Q: The target is an acyl-CoA thioesterase from Verrucomicrobiales, possibly just one domain of it: MSTPAHQIKRRVEFYETDMAGIVHFTNFFRFMEACEHDFLRTLDHELHGVVEGLETGWPRVNATCDYRAPARFGDELTVSLFVEEVRNRSVRYRFDITKGDTLVAEGRLSVAHVAMTEDGIKAVPLPGELKEKLDDLK

The starting binder is a nanobody, numbered sequentially along its chain: QVQLVESGGGLVRTGGSLRLSCAASGSIIKGNIVKWYRQAPGLQREWIATIGRRGVVVYASSVEGRFTGSRENEETVYLYLNNLEPEDTAVYYCEVVDKDKDESYWGQGTQVTVSS

In silico complex, binder last:
């Protein structure tokens, strides 16, 4: 809750800033997703899969970000990931994005595990091994 | 009052190995997430590993492949530091997060010094 399961650090690039000289608000979602993907990589989880012959995926069902302070070109940001909620077919991650001790942004990504069926996209249970690992880190 | 104690630090040469341990004076490690951090002089504290309640470990990229965390018994966790480099020189800390009490416990740290 107060401590992250995973963190990455990254330096703000010039192309990530807007006319005011601060990180464009949309880029924070990319920062959160990069941290999530690095986290899943460290858990040895493949993002693309097949379950019972059906291709699976991880669509986002909700994404939010609250902006608390500006970040500028050259700042080093720490993106911290928390496993906030693990359900049978979905996961919610919370993120803190900090510059030193300053909270720059706080966000959440909710994702569902789905299979591509002939009748459309259908929610399916999380892979068992992944669910166990996420529960262990929640 | 419960205290965490890190141990196992010391002076080693580049390429050497150490085993750090994190133990508590009370029963606060079993069932709780334990995290490892380090702090080099003049730098901010850096998260390096998270050890889940049942032993799943996640590593920072800076140490992945060289450091191994483990939960070998109910009241002690370890961090194995291998292939050490001078840049690994720091005070190493463990944190135990007690979600039931919404509290964090920290140790005083153990010094690791890697000489060239």
């Amino acid at each position: 809750m107060s401590t992250p399961a995973h963190q990455i650090k990254r330096r703000v690039e010039f192309y990530e800033t807007d006319m005011a000289g601060i990180v464009h608000f949309t880029n924070f979602f990319r920062f959160m997703e990069a941290c999530e993907h690095d986290f899943l990589r460290t858990l040895d989880h493949e993002l693309h899969g097949v379950v019972e012959g059906l291709e699976t995926g991880w669509p986002r069902v909700n994404a939010t970000c609250d902006y608390r302070a500006p970040a500028r070109f050259g700042d080093e940001l720490t993106v911290s990931l928390f496993v906030e909620e693990v359900r049978n077919r979905s996961v919610r991650y919370r993120f803190d994005i900090t510059k030193g001790d300053t909270l720059v942004a706080e966000g959440r990504l909710s994702v569902a595990h789905v299979a591509m069926t002939e009748d459309g996209i259908k929610a399916v249970p999380l892979p068992g091994e992944l669910k166990e690992k996420l529960d262990d880190l929640k | 009052q419960v205290q965490l104690v890190e141990s196992g630090g010391g002076l080693v040469r580049t390429g050497g190995s150490l085993r750090l341990s994190c133990a508590a004076s009370g029963s606060i490690i079993k069932g709780n997430i334990v995290k490892w951090y380090r702090q080099a002089p003049g730098l901010q504290r850096e998260w390096i590993a998270t050890i889940g309640r049942r032993g799943v470990v996640v590593y920072a990229s800076s140490v992945e492949g060289r450091f191994t965390g483990s939960r070998e018994n109910e009241e002690t966790v370890y961090l194995y530091l291998n292939n050490l480099e001078p840049e690994d020189t720091a005070v190493y800390y463990c944190e135990v997060v007690d979600k039931d009490k919404d509290e964090s416990y920290w140790g005083q740290g153990t010094q690791v010094t890697v000489s060239s």

Where do they meet?

A: The site joins the target's N-terminal stretch, Met1 to Gln7, with helical residues from Phe39 to Leu43 and a C-terminal patch around Asp136 and Leu137. The binder's CDR2 wraps around Asp136 and reaches across to Ala5, His6 and Phe39, while CDR1 and CDR3 touch Thr3. In the framework, Trp47 lies against the target's His6 and Gln7, and Glu64 pairs with its Arg41. All structures and binding outcomes here are computed, not measured.

Q: Each round modifies the incumbent, the best design so far. The first brings V56T and D102E. The binder's Val56 rests against the target's Lys133, Asp136 and Leu137, its backbone hydrogen-bonding to Asp136, while Asp102 in CDR3 has no lasting contact. Do these swaps make the binder stick better?

A: Yes, predicted binding improves, and both carry forward. Thr56 keeps valine's contacts and adds a hydrogen bond to Asp136, whereas Glu102 only grazes the target's Met1. Threonine plausibly helps by offering a hydroxyl in a valine-sized shape, though the two effects are not separated.

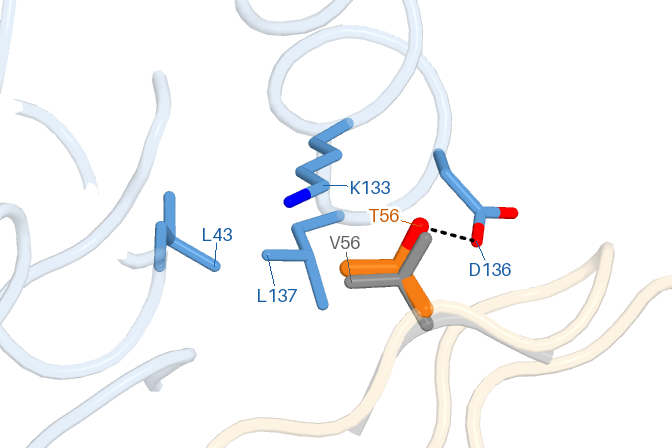
V56T beside the target's Leu43, Lys133, Asp136 and Leu137, with the old side chain gray, the new one orange and target residues blue. Only one of the repeated predictions is pictured each time, with dashes for its possible hydrogen bonds; the description keeps to bonds found in a majority of the models.

Q: Next come T56Q and V58S. Thr56 has that bond to Asp136, and Val58, also in CDR2, sits against the target's His6, Phe39 and Leu137. Would this variant bind better or worse than the incumbent?

A: Worse, by prediction, and no reliable pose emerges. Glutamine may be too long, or serine may leave a hydrophobic gap; either swap could be responsible.

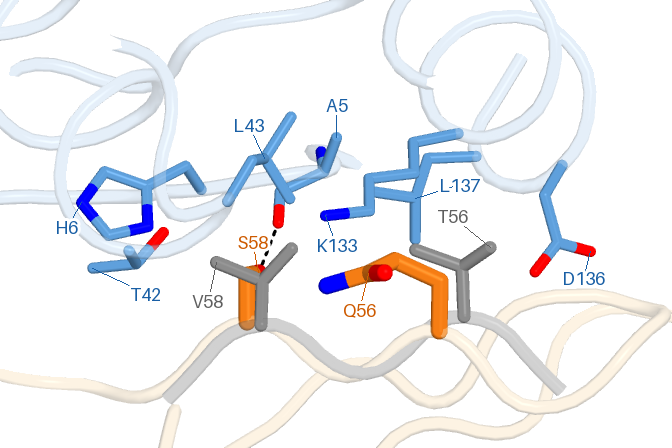
T56Q and V58S with the target's Ala5, His6, Thr42, Leu43, Asp136 and Leu137.

Q: Consider G52Y with Y59F, both in CDR2. Gly52 skims the target's Asp136 and Leu137, and Tyr59 brushes His6 and Thr42. Does this variant hold on more tightly?

A: Seemingly not; its predicted grip loosens sharply, and its placement is uncertain. A ring replacing glycine could crowd the interface, but Tyr59 loses its hydroxyl at the same time.

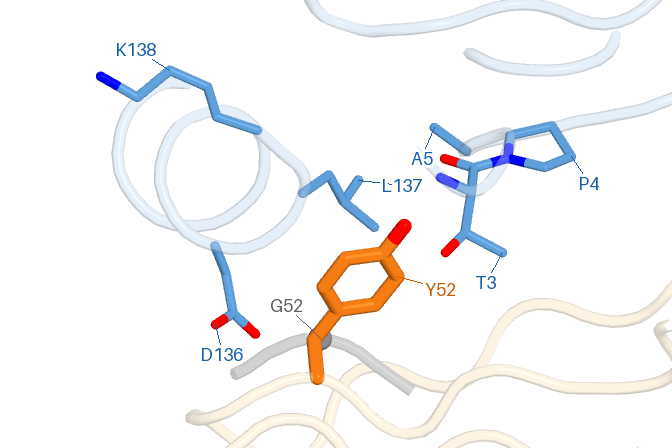
G52Y near the target's Thr3, Pro4, Ala5, Asp136, Leu137 and Lys138.

Q: Does G52N alone, at that same glycine beside Asp136 and Leu137, reduce affinity?

A: Yes, predicted affinity falls steeply, with no trustworthy pose. Even a modest side chain may not fit, or the loop may need glycine's backbone freedom.

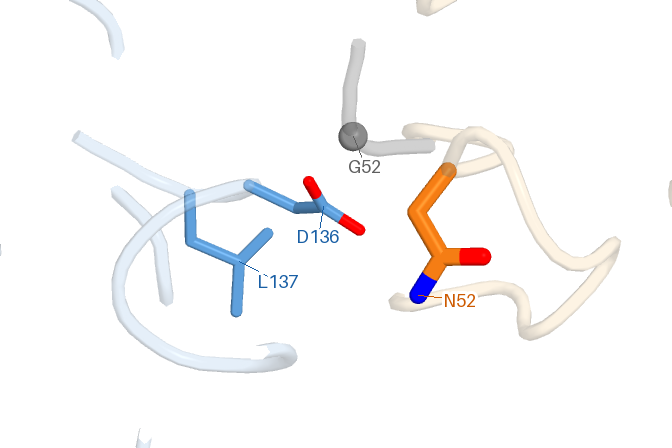
G52N beside the target's Asp136 and Leu137.

Q: The binder's Thr50, in CDR2, lies against the target's Ala5 and hydrogen-bonds to its backbone. Does T50D improve complementarity?

A: No, modelled binding worsens, and the complex is poorly defined. Aspartate lacks threonine's hydroxyl donor and methyl group, and probably puts a charge where water can hardly reach it.

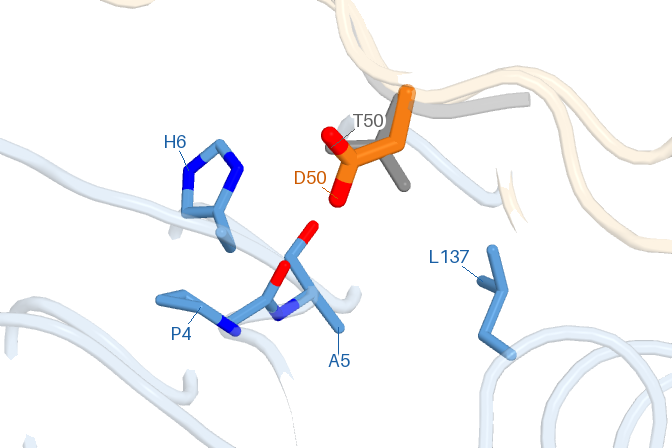
T50D among the target's Pro4, Ala5, His6 and Leu137.

Q: Val58 still meets the target's His6, Phe39 and Leu137. What is the expected outcome of V58T?

A: Likely improved, making this the incumbent. Thr58 hydrogen-bonds to the backbone of Ala5, keeps His6 and Phe39, and trades Leu137 for Thr42 and Leu43. Elsewhere, the binder's Ile33 reaches Thr3 and its Glu64 bonds to Thr42, while its Lys35 loses a bond to Pro4's backbone. The gain probably comes from satisfying a backbone group while keeping a branched shape.

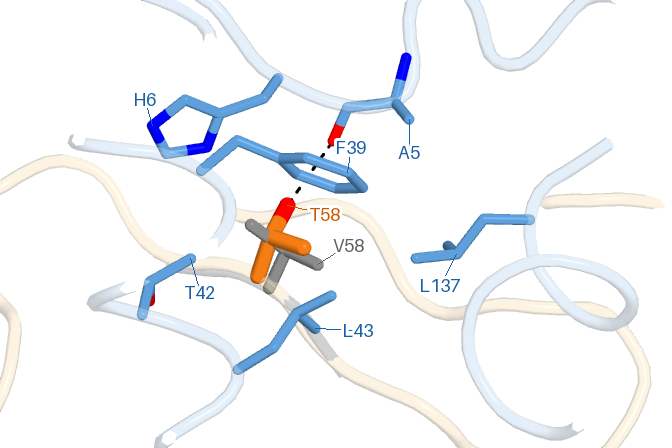
V58T with the target's Ala5, His6, Phe39, Thr42, Leu43 and Leu137.

Q: Now take T50W and Y59L. Thr50 bonds to the target's Ala5 backbone, and Tyr59 lightly touches His6 and Thr42. Does the pair make the binder stick better?

A: No, binding is predicted to be much worse, and no dependable pose appears. Tryptophan is probably too bulky for threonine's place, although leucine may share the blame.

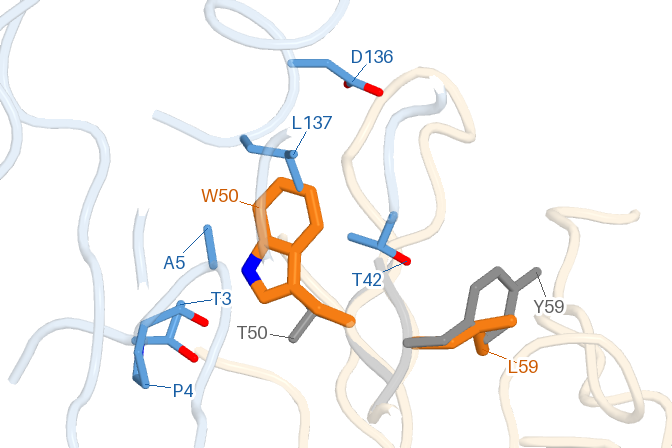
T50W and Y59L, laid onto the earlier design's pose, with the target's Thr3, Pro4, Ala5, Thr42, Asp136 and Leu137.

Q: Thr56 contacts the target's Lys133, Asp136 and Leu137, bonding to Asp136 through both backbone and side chain. Would T56I bind better or worse?

A: Far worse, according to the prediction. Ile56 keeps the packing and backbone bond but loses the side-chain bond. The binder's Thr50 and Glu64 also lose their bonds to Ala5 and Thr42, and Ile33 leaves Thr3, though Lys35 regains Pro4. Since valine is tolerated here without a hydroxyl, isoleucine's extra carbon may be nudging the interface out of alignment.

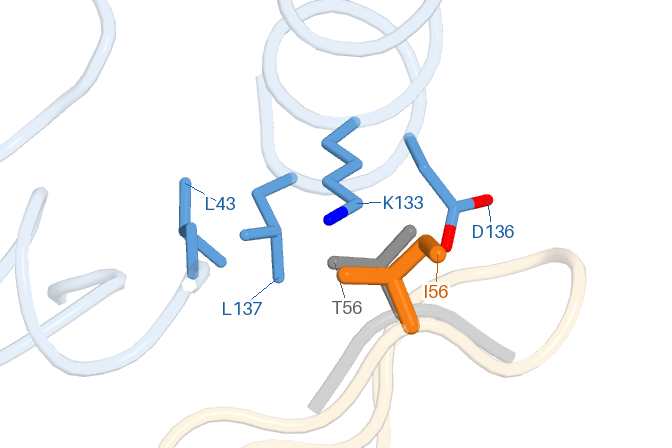
T56I against the target's Leu43, Lys133, Asp136 and Leu137.

Q: The next round combines I33V and T56M. Ile33 in CDR1 touches the target's Thr3 and Leu137, and Thr56 is bonded to Asp136. Does this variant hold on more tightly?

A: Seemingly not; its computed grip is far looser, with no settled pose. Methionine is longer and lacks the hydroxyl, while valine may reach its neighbours less well. Their effects cannot be told apart.

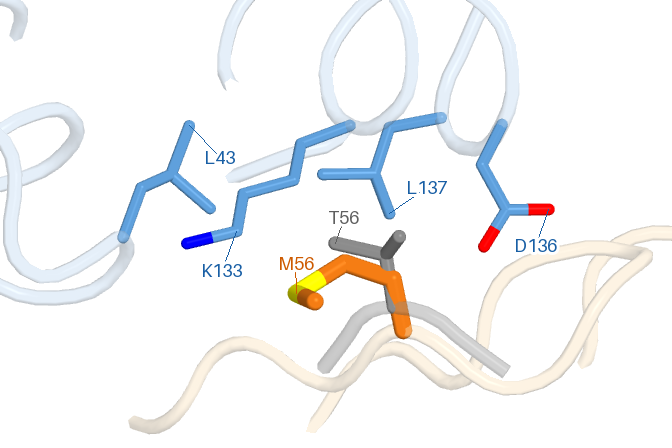
T56M with the target's Leu43, Lys133, Asp136 and Leu137.

Q: Gly52 and Thr56 both adjoin the target's Asp136 and Leu137. Do G52R and T56E together reduce affinity?

A: Yes, predicted affinity drops heavily, and the binder cannot be placed reliably. Arginine might seem suited to an acidic neighbour but probably lacks room, and glutamate would bring negative charge close to Asp136.

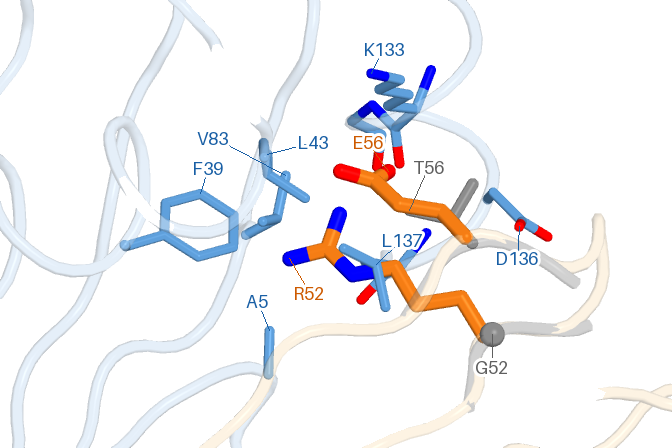
T56E and G52R, laid onto the earlier design's pose, with target residues including Phe39, Leu43, Lys133, Asp136 and Leu137.

Q: Glu103 in CDR3 only grazes the target's Met1. Does E103R improve complementarity?

A: Predicted binding does improve, so Arg103 joins the incumbent. It also only grazes Met1, so the contacts do not explain the gain. Reversing a charge in this acidic loop might alter its shape or electrostatics, but that is conjecture.

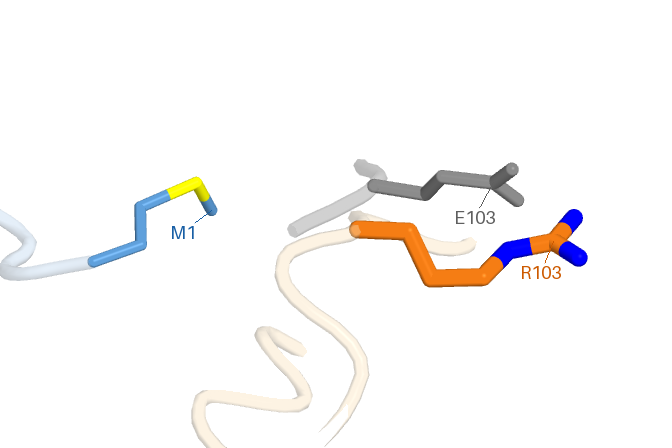
E103R near the target's Met1.

Q: Lys35 in CDR1 hydrogen-bonds to the target's Thr3, and Ser104 in CDR3 brushes Met1. What is expected from K35N with S104Y?

A: Likely comparable binding, so the incumbent stays. Asn35 bonds to Thr3 and nestles against it, while Tyr104 lies on Met1 and bonds to its backbone. The binder's Thr50 shifts its backbone partner from Ala5 to Pro4. The new contacts may be worth little, or gains and losses may cancel.

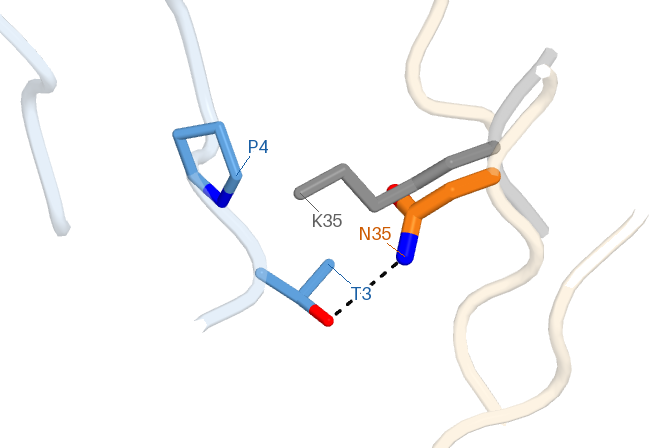
K35N beside the target's Thr3 and Pro4.

Q: Next are G52K and R54K. Gly52 skims the target's Asp136 and Leu137. Arg54 bonds to Glu132's backbone, leans on Asp136 and bonds to it through its own backbone. Do these swaps make the binder stick better?

A: No, modelled binding is far worse, and the pose changes. Lys52 forms a salt bridge and a hydrogen bond with the target's Asp135, the latter to its backbone, but sits near the like-charged Lys138. Lys54 keeps no stable contact. The new salt bridge apparently cannot make up for the original fit.

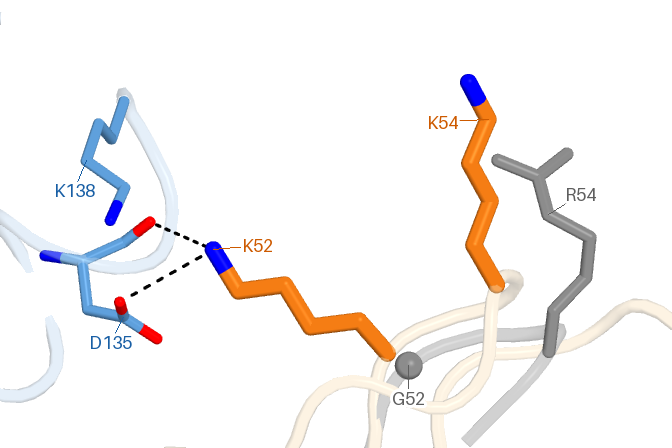
G52K and R54K, with the old binder laid onto the new pose, near the target's Asp135 and Lys138.

Q: Would T56W, replacing the threonine set among the target's Lys133, Asp136 and Leu137, bind better or worse than the incumbent?

A: Far worse in the prediction, with no credible pose. The large indole ring likely overfills a space suited to valine or threonine.

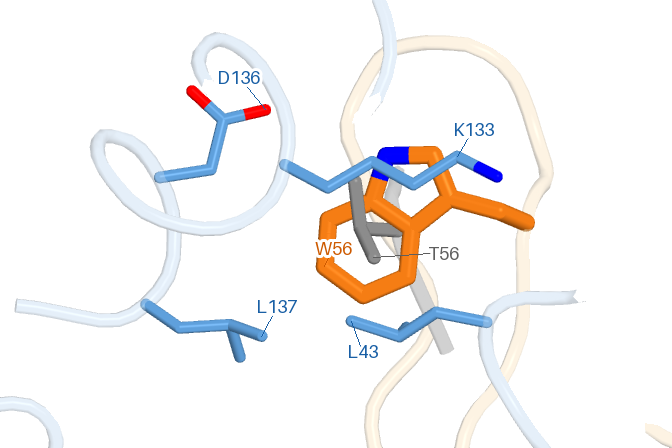
T56W with the target's Leu43, Lys133, Asp136 and Leu137.

Q: With G52Y on its own, replacing the glycine next to the target's Asp136 and Leu137, does the binder hold on more tightly?

A: Seemingly not; its predicted grip weakens greatly, and the pose is unresolved. This swap alone is enough to account for its earlier result with Y59F. Glycine's slight contact probably reflects a lack of room rather than space to fill.

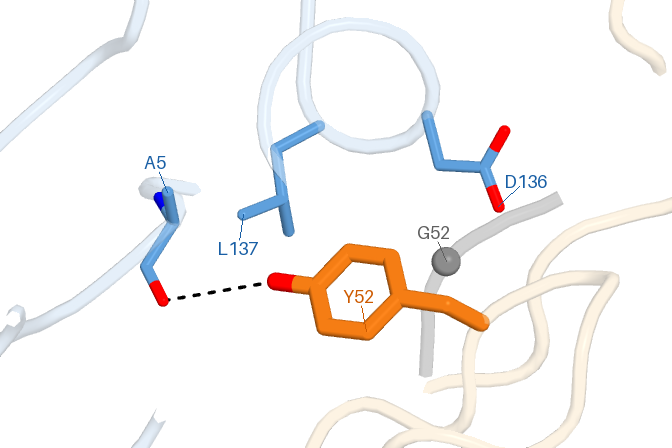
G52Y beside the target's Ala5, Asp136 and Leu137.

Q: And does Y59F alone reduce affinity, given that Tyr59 only brushes the target's His6 and Thr42?

A: Yes, the predicted affinity is lower. Phe59 makes the same light contacts, but the binder's Glu64 loses its hydrogen bond to Thr42. The tyrosine hydroxyl may help organize this edge of the binder indirectly.

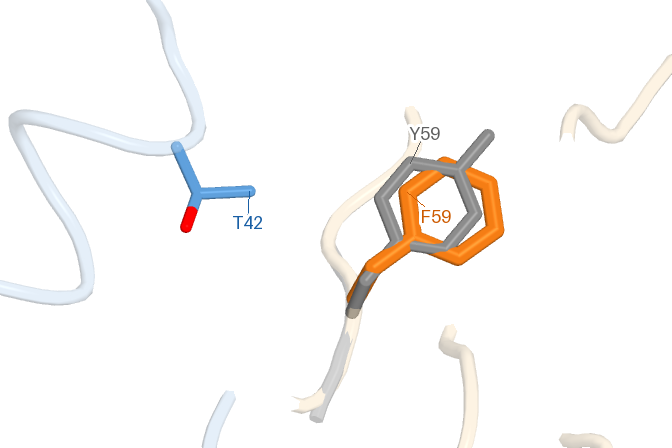
Y59F near the target's Thr42.

Q: Lys99 in CDR3 makes only glancing contact with the target's Met1. Does K99Q improve complementarity?

A: Yes, computed binding improves, and the swap is kept. Gln99 hydrogen-bonds to Met1's backbone, and the binder's Tyr59 gains a bond from its own backbone to Thr42. A neutral amide, able to donate and accept hydrogen bonds, may suit the target's N-terminus better than a positive charge.

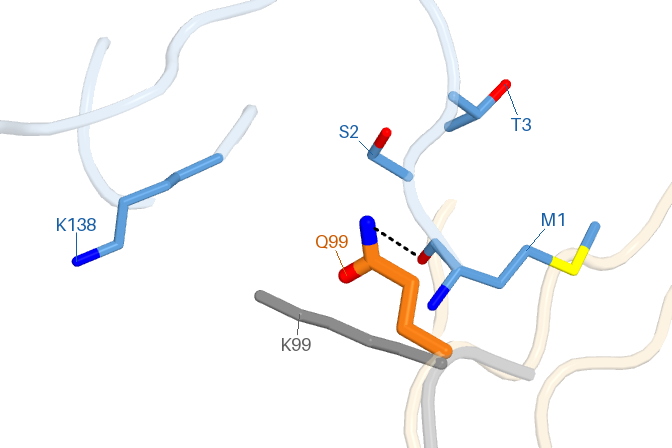
K99Q with the target's Met1, Ser2, Thr3 and Lys138.

Q: Which design is best overall?

A: The one carrying V56T, V58T, K99Q, D102E and E103R. It is predicted to bind far better than the start, with a confidently modelled interface.

Its sequence is: QVQLVESGGGLVRTGGSLRLSCAASGSIIKGNIVKWYRQAPGLQREWIATIGRRGTVTYASSVEGRFTGSRENEETVYLYLNNLEPEDTAVYYCEVVDQDKERSYWGQGTQVTVSS

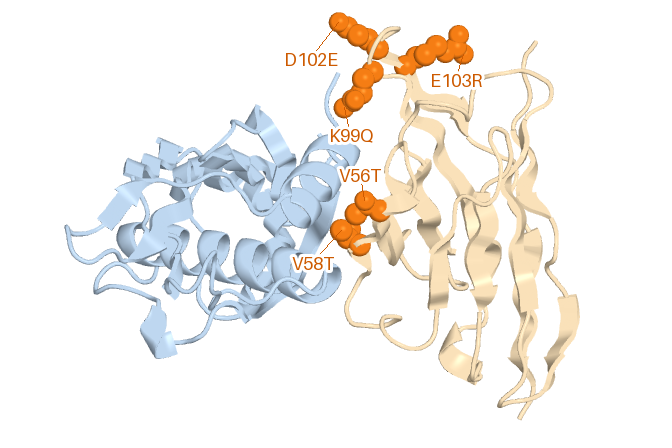
The whole final complex, with the target pale blue, the binder pale orange and side chains that differ from the start as orange spheres.

Q: What does this target want from a binder?

A: The predictions favor a closely fitted CDR2. The binder's Arg53, Arg54, Gly55 and Thr56 surround the target's Asp136 with backbone hydrogen bonds, and Arg54 adds a salt bridge. Small, branched side chains with a hydroxyl suit positions 50, 56 and 58, with Thr56 bonding to Asp136 and the other two to Ala5's backbone. Position 52 favors glycine, and 59 tyrosine.

Around this core, the binder's Ile33, Lys35 and Val97 hold the target's Thr3, Trp47 covers His6 and Gln7, and Glu64 engages Arg41 and Thr42. CDR3 appears more forgiving near Met1, favoring glutamine at 99 and, for unclear reasons, arginine at 103.

The predictions argue against adding a side chain at 52, going larger than threonine or valine at 56, placing an acid or probably a bulky ring at 50, and removing the hydroxyl at 59.